# Designing a minibinder against a DUF1488 domain

The surface this binder covers is a mostly helical patch with a leucine at its centre, ringed by arginines and glutamates and bordered by loops. It belongs to a DUF1488 domain-containing protein from an Alphaproteobacteria bacterium. The 89-residue binder meets it mainly with its second and fifth helices.

Target sequence: MVFFTFPEDARWNVELDAVEFTVLLGEYQGTVRVHRRVFQRMLDQSPTPERCLEAFHLQRTRFELSVERKLRRRQLTDDGNVEINGRDLRERDPRPVTRVDRVCALETR

Starting binder: GKSDEEIVKEFLEKVLKKKPPKKIKEVLRSILELLGMEVDEEDEEKDNKKALEFIKKHPKEVAEQVLEHMKRYPKSRKVYLKLFKEFLQ

The predicted pose of the binder on its target:
């Protein structure tokens, strides 16, 4: 079984007007993009690049889980990357591995 | 200054006693997610209640998980500490 890995490389992509970060899964390496308009719906202020990156860092687990869902479903862009929109962030999908990996250790203490 | 551990412990103690402002409600949801717990985006109050109940029952374990997350992701650490310090003022 391979695991998703998310390096600490989030950055602003001026040309695409988006937060951009990397996902690794085995030999697959993809670029994830989250357009400024997604953050506009999350923020109560103008979605400057700095505020978008701050929101990403505050909620990065939420974005990571959305990427994992899309990769499990093979929902890639034409160039083999991942785009996350507001609907993706609101979607829920039970992941038994996540609960076992993080919460189970707390319950055995 | 205070260590990360001291700040996180103080935050978790105070958040049980004081009604959280909106930014702290977002932190509580983020904490649920890093613990691997389900988040209901349509019901922020349900999520916050769930987070506070878990913090009350397992404060040491929550602190350890938050600190581990902050250690793994230095930029998330900066955002968390900024928000914790503002709440603790």
């Amino acid at each position: 079984m391979v695991f998703f890995t998310f390096p600490e490389d989030a950055r602003w992509n001026v040309e695409l007007d988006a937060v951009e970060f990397t996902v690794l899964l085995g030999e697959y390496q993809g670029t994830v993009r989250v357009h400024r308009r997604v953050f506009q719906r999350m923020l109560d202020q103008s979605p400057t690049p700095e505020r978008c990156l701050e929101a990403f860092h505050l909620q990065r687990t939420r974005f990571e889980l959305s990427v994992e869902r899309k990769l499990r479903r093979r929902q890639l862009t034409d160039d083999g990357n991942v785009e996350i929109n507001g609907r993706d962030l609101r979607e829920r999908d039970p992941r038994p591995v996540t609960r076992v990996d993080r919460v189970c250790a707390l319950e055995t203490r | 200054g205070k260590s990360d551990e001291e700040i996180v412990k103080e935050f978790l103690e105070k958040v049980l006693k004081k009604k959280p402002p909106k930014k702290i409600k977002e932190v509580l949801r983020s904490i649920l997610e890093l613990l691997g717990m389900e988040v209901d985006e349509e019901d922020e109050e349900k999520d916050n209640k769930k987070a506070l109940e878990f913090i009350k029952k397992h404060p040491k374990e929550v602190a350890e998980q938050v600190l581990e997350h902050m250690k793994r992701y230095p930029k998330s650490r900066k955002v968390y500490l900024k928000l914790f310090k503002e709440f603790l003022q």

Every structure and every change in binding described here is a computer prediction, with no laboratory measurement behind it. Substitutions are always in the binder, and each design is built from and compared with the running best, initially the starting binder.

## The second helix

Q: Glu26 only grazes target Met42 and Leu58, as Leu34 does target Thr61. What happens on changing glutamate 26 to methionine and leucine 34 to methionine?

A: The design is predicted to bind better and becomes the running best. Met26 packs against target Met42, Leu43 and Gln59, while Met34 makes no lasting contact. A flexible, nonpolar side chain probably suits this greasy patch better than a carboxylate, though neither substitution is tested alone.

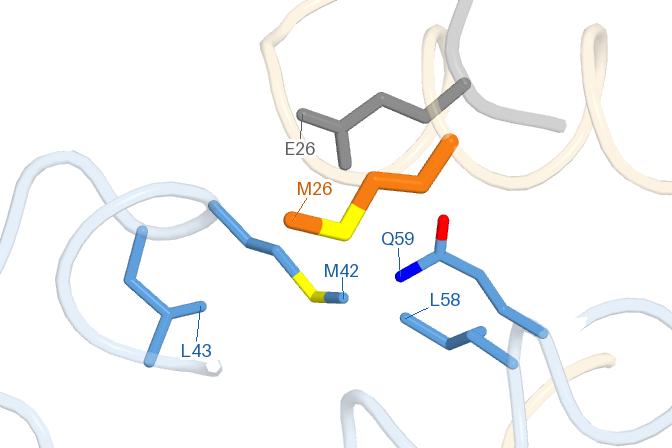
Glutamate 26 to methionine beside target Met42, Leu43, Leu58 and Gln59, with the old side chain gray, the new one orange and target residues blue. Only one of the repeated predictions is pictured each time, with dashes for its possible hydrogen bonds; the description keeps to bonds found in a majority of the models.

## The binder's loops

Q: Glu38 forms a salt bridge with target Arg92, which Asp40 brushes. Tyr73 rests on target Arg60 and hydrogen-bonds to Glu64. What about glutamate 38 to aspartate, aspartate 40 to glutamate and tyrosine 73 to phenylalanine?

A: Predicted binding is about the same, so none is kept. Glu40 takes over the salt bridge, and Phe73 stays on Arg60 without the hydrogen bond. The ring may matter more than its hydroxyl.

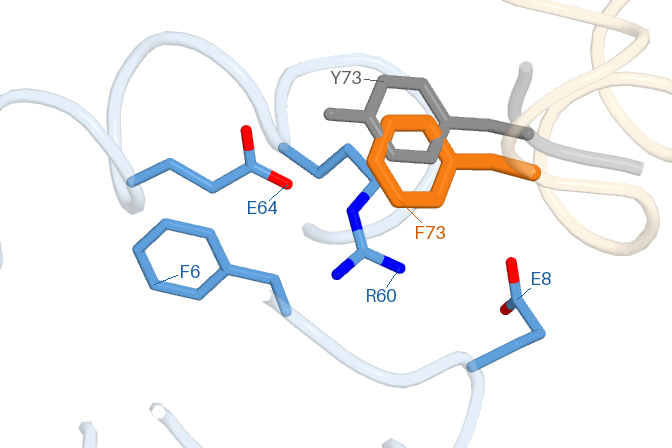
Tyrosine 73 to phenylalanine, with target Phe6, Glu8, Arg60 and Glu64.

Q: Met37 has no steady partner, Glu41 lies against target Arg90, and Tyr73 meets target Arg60 and Glu64. What follows from methionine 37 to glutamine, glutamate 41 to methionine and tyrosine 73 to aspartate?

A: This design is predicted to bind far worse and is dropped. Gln37 has no partner either, and Met41 packs on target Arg62 and Arg90. Asp73 gives up the tyrosine's contacts and brings negative charge near target Glu8. That is a plausible cause, although removing the acid at 41 from beside arginines could also contribute.

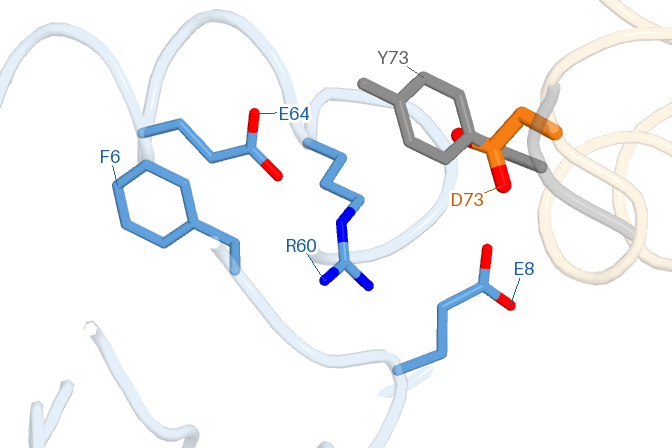
Tyrosine 73 to aspartate, with target Phe6, Glu8, Arg60 and Glu64.

## The fifth helix and the binder's body

Q: Gly36 skims target Arg95, and Val79 packs on target Glu54 and Leu58. How do glycine 36 to isoleucine and valine 79 to isoleucine fare?

A: They leave predicted binding roughly unchanged and are not kept. Ile36 only brushes target Thr98, Arg99 and Val103, while Ile79 adds target His57 to the valine's contacts. There seems to be room for a larger side chain, but little reward.

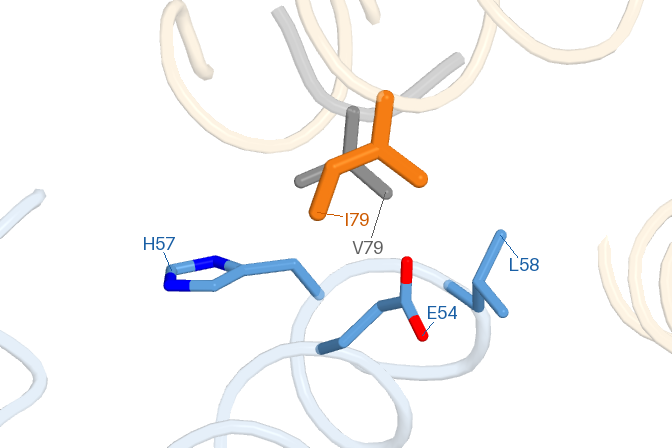
Valine 79 to isoleucine, with target Glu54, His57 and Leu58.

Q: Binder Phe54 makes no steady target contact, while Ser76 hydrogen-bonds to the backbone of target His57. What comes of phenylalanine 54 to methionine and serine 76 to alanine?

A: The pair is predicted to bind worse and is set aside. Ala76 touches His57 but lacks the hydroxyl for that bond, which may explain the loss. Met54 has no steady target contact, though it could affect the binder's own packing.

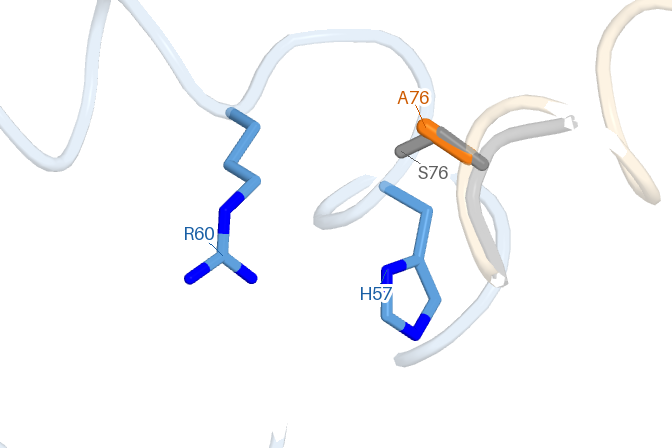
Serine 76 to alanine, with target His57 and Arg60.

Q: Neither Met37 nor Asn48 holds a contact with the target. What is the effect of methionine 37 to leucine and asparagine 48 to valine?

A: Little changes in predicted binding, and the running best stands. Leu37 just reaches target Val103 and Val48 finds no partner, so both probably lie too far out to matter.

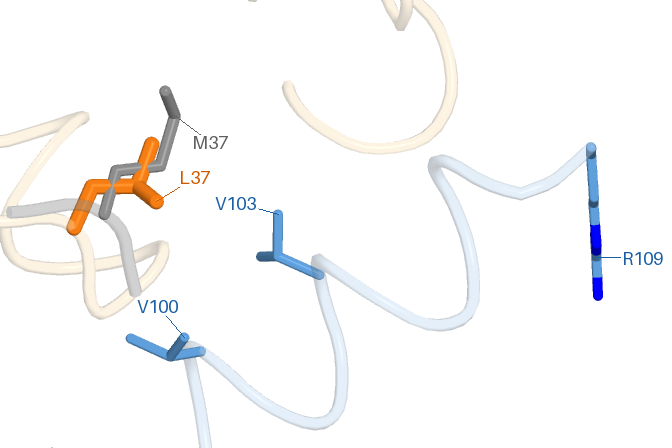
Methionine 37 to leucine, with target Val100, Val103 and Arg109.

## Around target Leu58

Q: Ser30 and Tyr80 both hydrogen-bond to the backbone of target Leu58, and Glu38 pairs with target Arg92. What about serine 30 to alanine, glutamate 38 to serine and tyrosine 80 to phenylalanine?

A: The prediction is worse binding, so these are discarded. Ala30 and Phe80 pack on Leu58 without the hydrogen bonds, and Ser38 loses the salt bridge. Covering a backbone polar group without offering it a partner is likely costly, but the three effects cannot be separated.

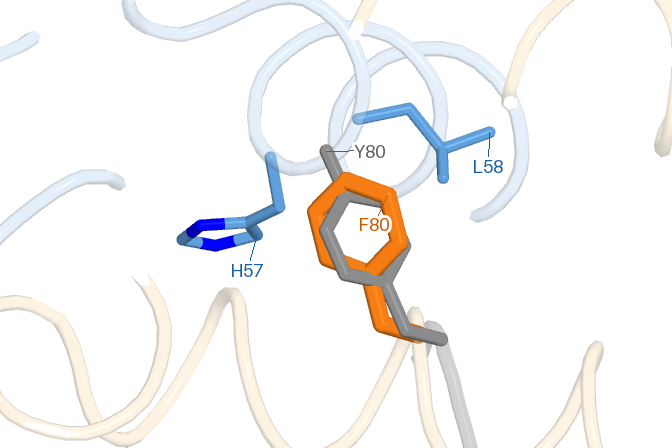
Tyrosine 80 to phenylalanine, with target His57 and Leu58.

Q: Lys23 packs on target Leu58 and forms a salt bridge with target Glu54, while Met34 and Leu35 lack steady partners. What happens with lysine 23 to asparagine, methionine 34 to histidine and leucine 35 to phenylalanine?

A: This version is predicted to bind worse and is not kept. Asn23 hardly reaches Leu58, His34 grazes target Thr61, and Phe35 packs on target Leu106. Ser30 and Glu33 also lose their hydrogen bonds to the target backbone. These losses and the missing salt bridge probably outweigh the new packing.

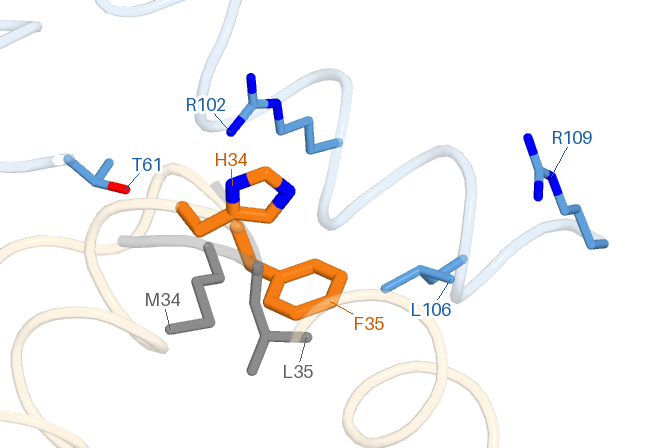
Leucine 35 to phenylalanine and methionine 34 to histidine, with target Thr61, Arg102, Leu106 and Arg109.

Q: Arg29 sits near the like charge of target Arg62, and Ser30 bonds to the target Leu58 backbone. Lys75 packs on target Glu8 and His57, bonding to Glu8 through its own backbone. What follows from arginine 29 to lysine, serine 30 to valine and lysine 75 to arginine?

A: Binding is predicted to be far worse, and the design is dropped. Lys29 remains near Arg62, and Arg75 keeps the packing but loses the bond. Val30 leans on target Gln59, while Glu33 loses its hold on target Thr61 and Arg62. A branched side chain unable to hydrogen-bond may fit poorly at 30.

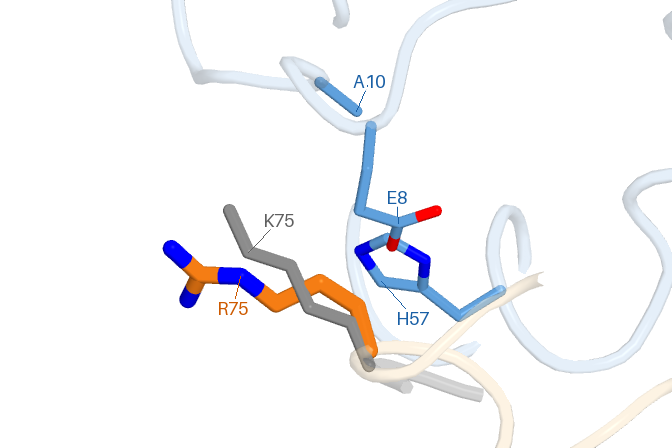
Lysine 75 to arginine, with target Glu8, Ala10 and His57.

## The rim of the interface

Q: Gly36 grazes target Arg95, binder Phe54 has no steady partner, and Lys75 meets target Glu8 and His57. How do glycine 36 to alanine, phenylalanine 54 to tryptophan and lysine 75 to arginine fare?

A: The design is predicted to bind about as well, and the running best stays. Ala36 brushes target Pro96 and Val97, and Trp54 makes no steady contact. Arg75 retains the lysine's contacts and bonds to the backbone of target Ala10. Its tolerance here points toward position 30 or 29 as the previous design's problem.

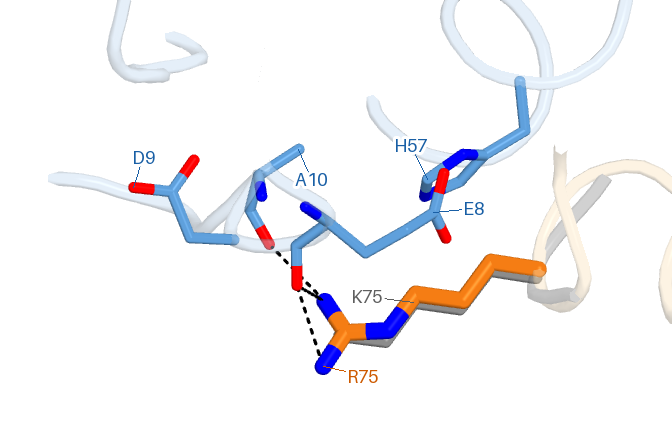
Lysine 75 to arginine, with target Glu8, Asp9, Ala10 and His57.

Q: Lys22 lies against target Asp44, and binder Glu61 has no steady partner. What comes of lysine 22 to tyrosine and glutamate 61 to leucine?

A: Predicted binding holds level, and neither is kept. Tyr22 packs on target Leu43 and Asp44 and bonds to the Met42 backbone, while Leu61 skims target Val103. Met26 loses its contact with Met42, so the gains may be offset.

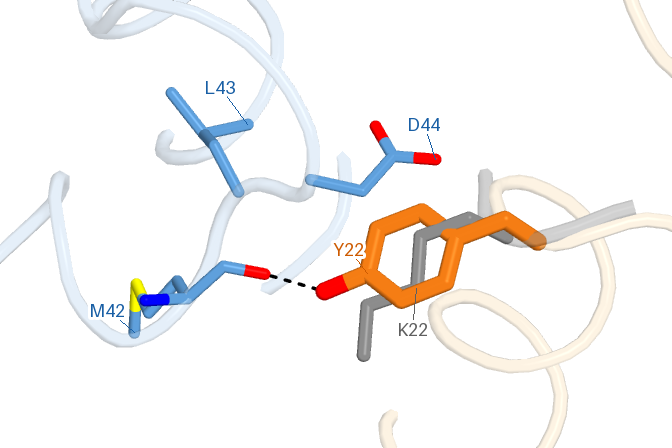
Lysine 22 to tyrosine, with target Met42, Leu43 and Asp44.

## Around target Thr61 and Arg62

Q: Glu33 packs on target Thr61 and Arg62, with hydrogen bonds to the Arg62 backbone and, through its own backbone, to target Arg95. Gln65 barely meets target Arg102. What about glutamate 33 to aspartate and glutamine 65 to leucine?

A: Better binding is predicted, and both enter the running best. Asp33 loses those bonds but packs on target Thr61, Arg62 and Leu65, while binder Leu65 still only grazes Arg102. Met26, Arg29 and Met34 gain packing on target Leu58, Arg62 and Thr61, respectively. The shorter acid may let the helix settle closer, though the contacts do not establish the cause.

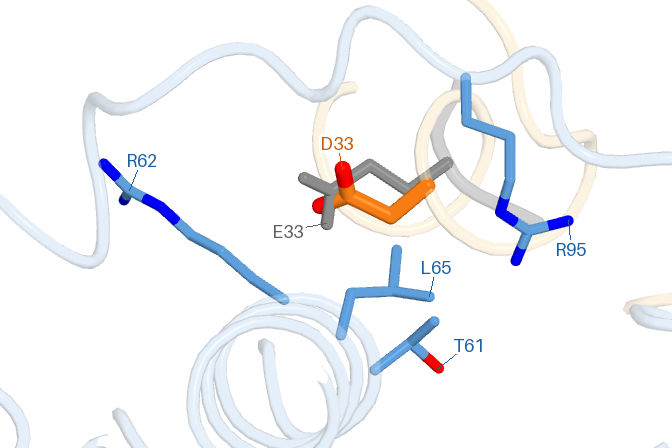
Glutamate 33 to aspartate, with target Thr61, Arg62, Leu65 and Arg95.

Q: Lys23 forms a salt bridge with target Glu54, and Glu41 forms one with target Arg62. What is the effect of lysine 23 to arginine and glutamate 41 to aspartate?

A: No real change in binding is predicted, so neither is adopted. Both salt bridges survive, suggesting that charge matters more here than exact shape.

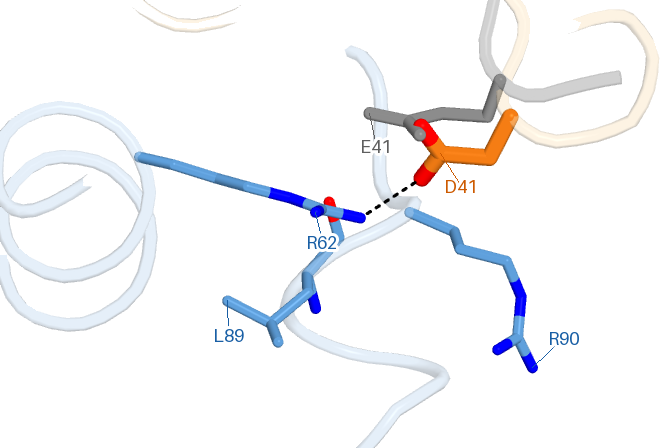
Glutamate 41 to aspartate, with target Arg62, Leu89 and Arg90.

Q: Ser30 bonds to the target Leu58 backbone, His69 packs on target Arg60, and Leu83 packs on Leu58. What happens with serine 30 to asparagine, histidine 69 to phenylalanine and leucine 83 to valine?

A: The trio is predicted to bind better and becomes the running best. Asn30 packs on target Leu58 and Gln59 and hydrogen-bonds to the Arg60 and Thr61 backbone and the Thr61 side chain. Phe69 and Val83 keep their predecessors' partners. An amide both donates and accepts hydrogen bonds, which fits the setbacks with alanine and valine at 30, although no design isolates this position.

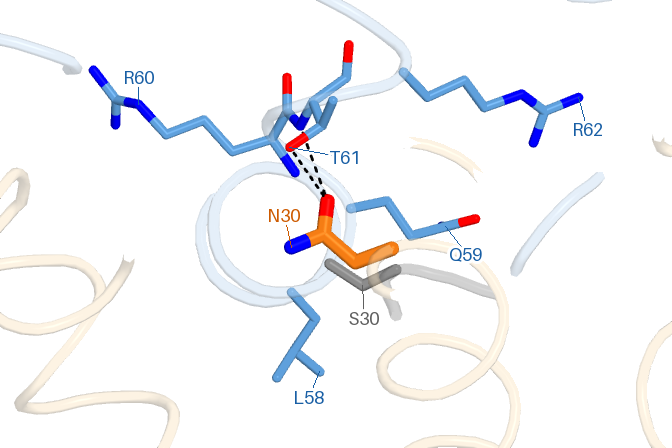
Serine 30 to asparagine, with target Leu58, Gln59, Arg60, Thr61 and Arg62.

## Backbone contacts at the edges

Q: Met34 packs on target Thr61, while Lys75 packs on and hydrogen-bonds with target Glu8. What follows from methionine 34 to leucine and lysine 75 to leucine?

A: Predicted binding is much the same, and neither is kept. Leu34 only brushes target Thr61 and Arg99. Leu75 keeps the packing and the bond from its own backbone to Glu8, so positive charge seems dispensable here.

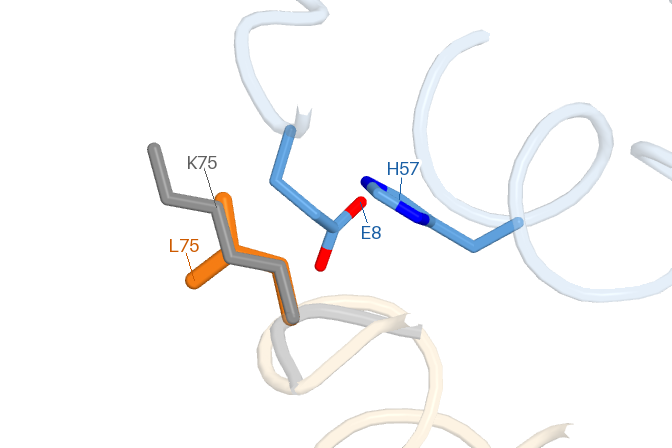
Lysine 75 to leucine, with target Glu8 and His57.

Q: Leu35 bonds backbone to backbone with target Val100, which Met37 grazes. What about leucine 35 to glutamate and methionine 37 to glutamine?

A: The design is predicted to bind similarly and is not adopted. Glu35 makes its backbone bond with target Arg99 instead, and Gln37 has no steady partner. A main-chain contact probably asks little of the side chain.

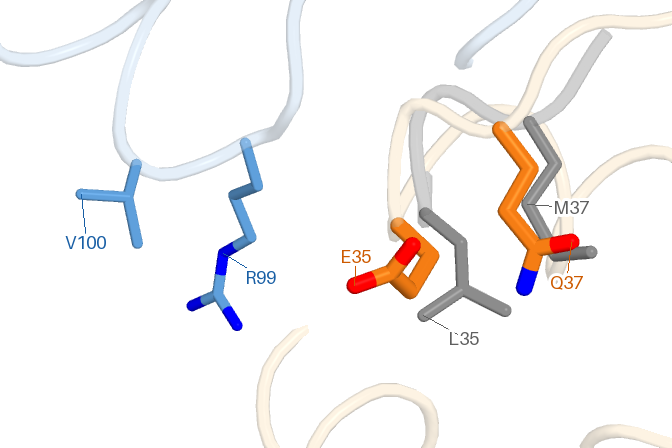
Leucine 35 to glutamate and methionine 37 to glutamine, with target Arg99 and Val100.

## What the target asks of a binder

The best design overall carries Met26, Asn30, Asp33, Met34, Leu65, Phe69 and Val83. Its modelled interface is confident, and it is predicted to bind far better than the starting binder.

Final binder: GKSDEEIVKEFLEKVLKKKPPKKIKMVLRNILDMLGMEVDEEDEEKDNKKALEFIKKHPKEVAELVLEFMKRYPKSRKVYLKVFKEFLQ

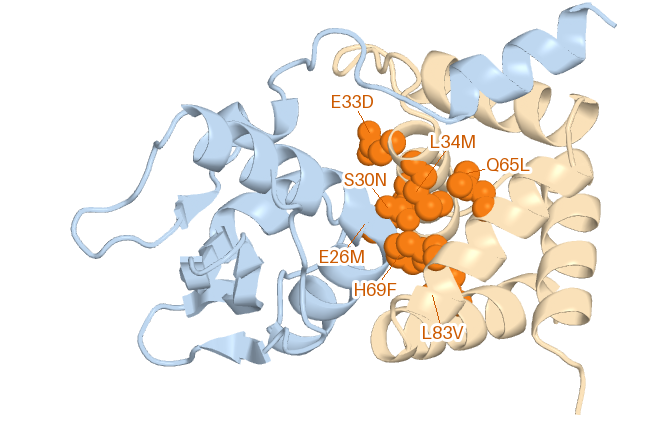
The whole final complex, with the target pale blue, the binder pale orange and side chains that differ from the start as orange spheres.

The predictions favor nonpolar cover for target Met42 and Leu58, supplied by methionine at binder position 26 and aliphatic side chains at 79 and 83. They favor polar partners for the target's backbone from His57 to Thr61, with asparagine at 30, serine at 76 and tyrosine at 80. Rings at 69 and 73 suit target Arg60. A positive side chain at 23 complements target Glu54, while aspartate at 33 and an acid at 41 suit target Arg62.

Because substitutions come in groups, the warnings are inferences. The predictions argue against nonpolar residues at 30, an acid at 73, and stripping the hydroxyls from 76 or 80 or the charge from 23. Extra contacts at the rim bring little predicted gain.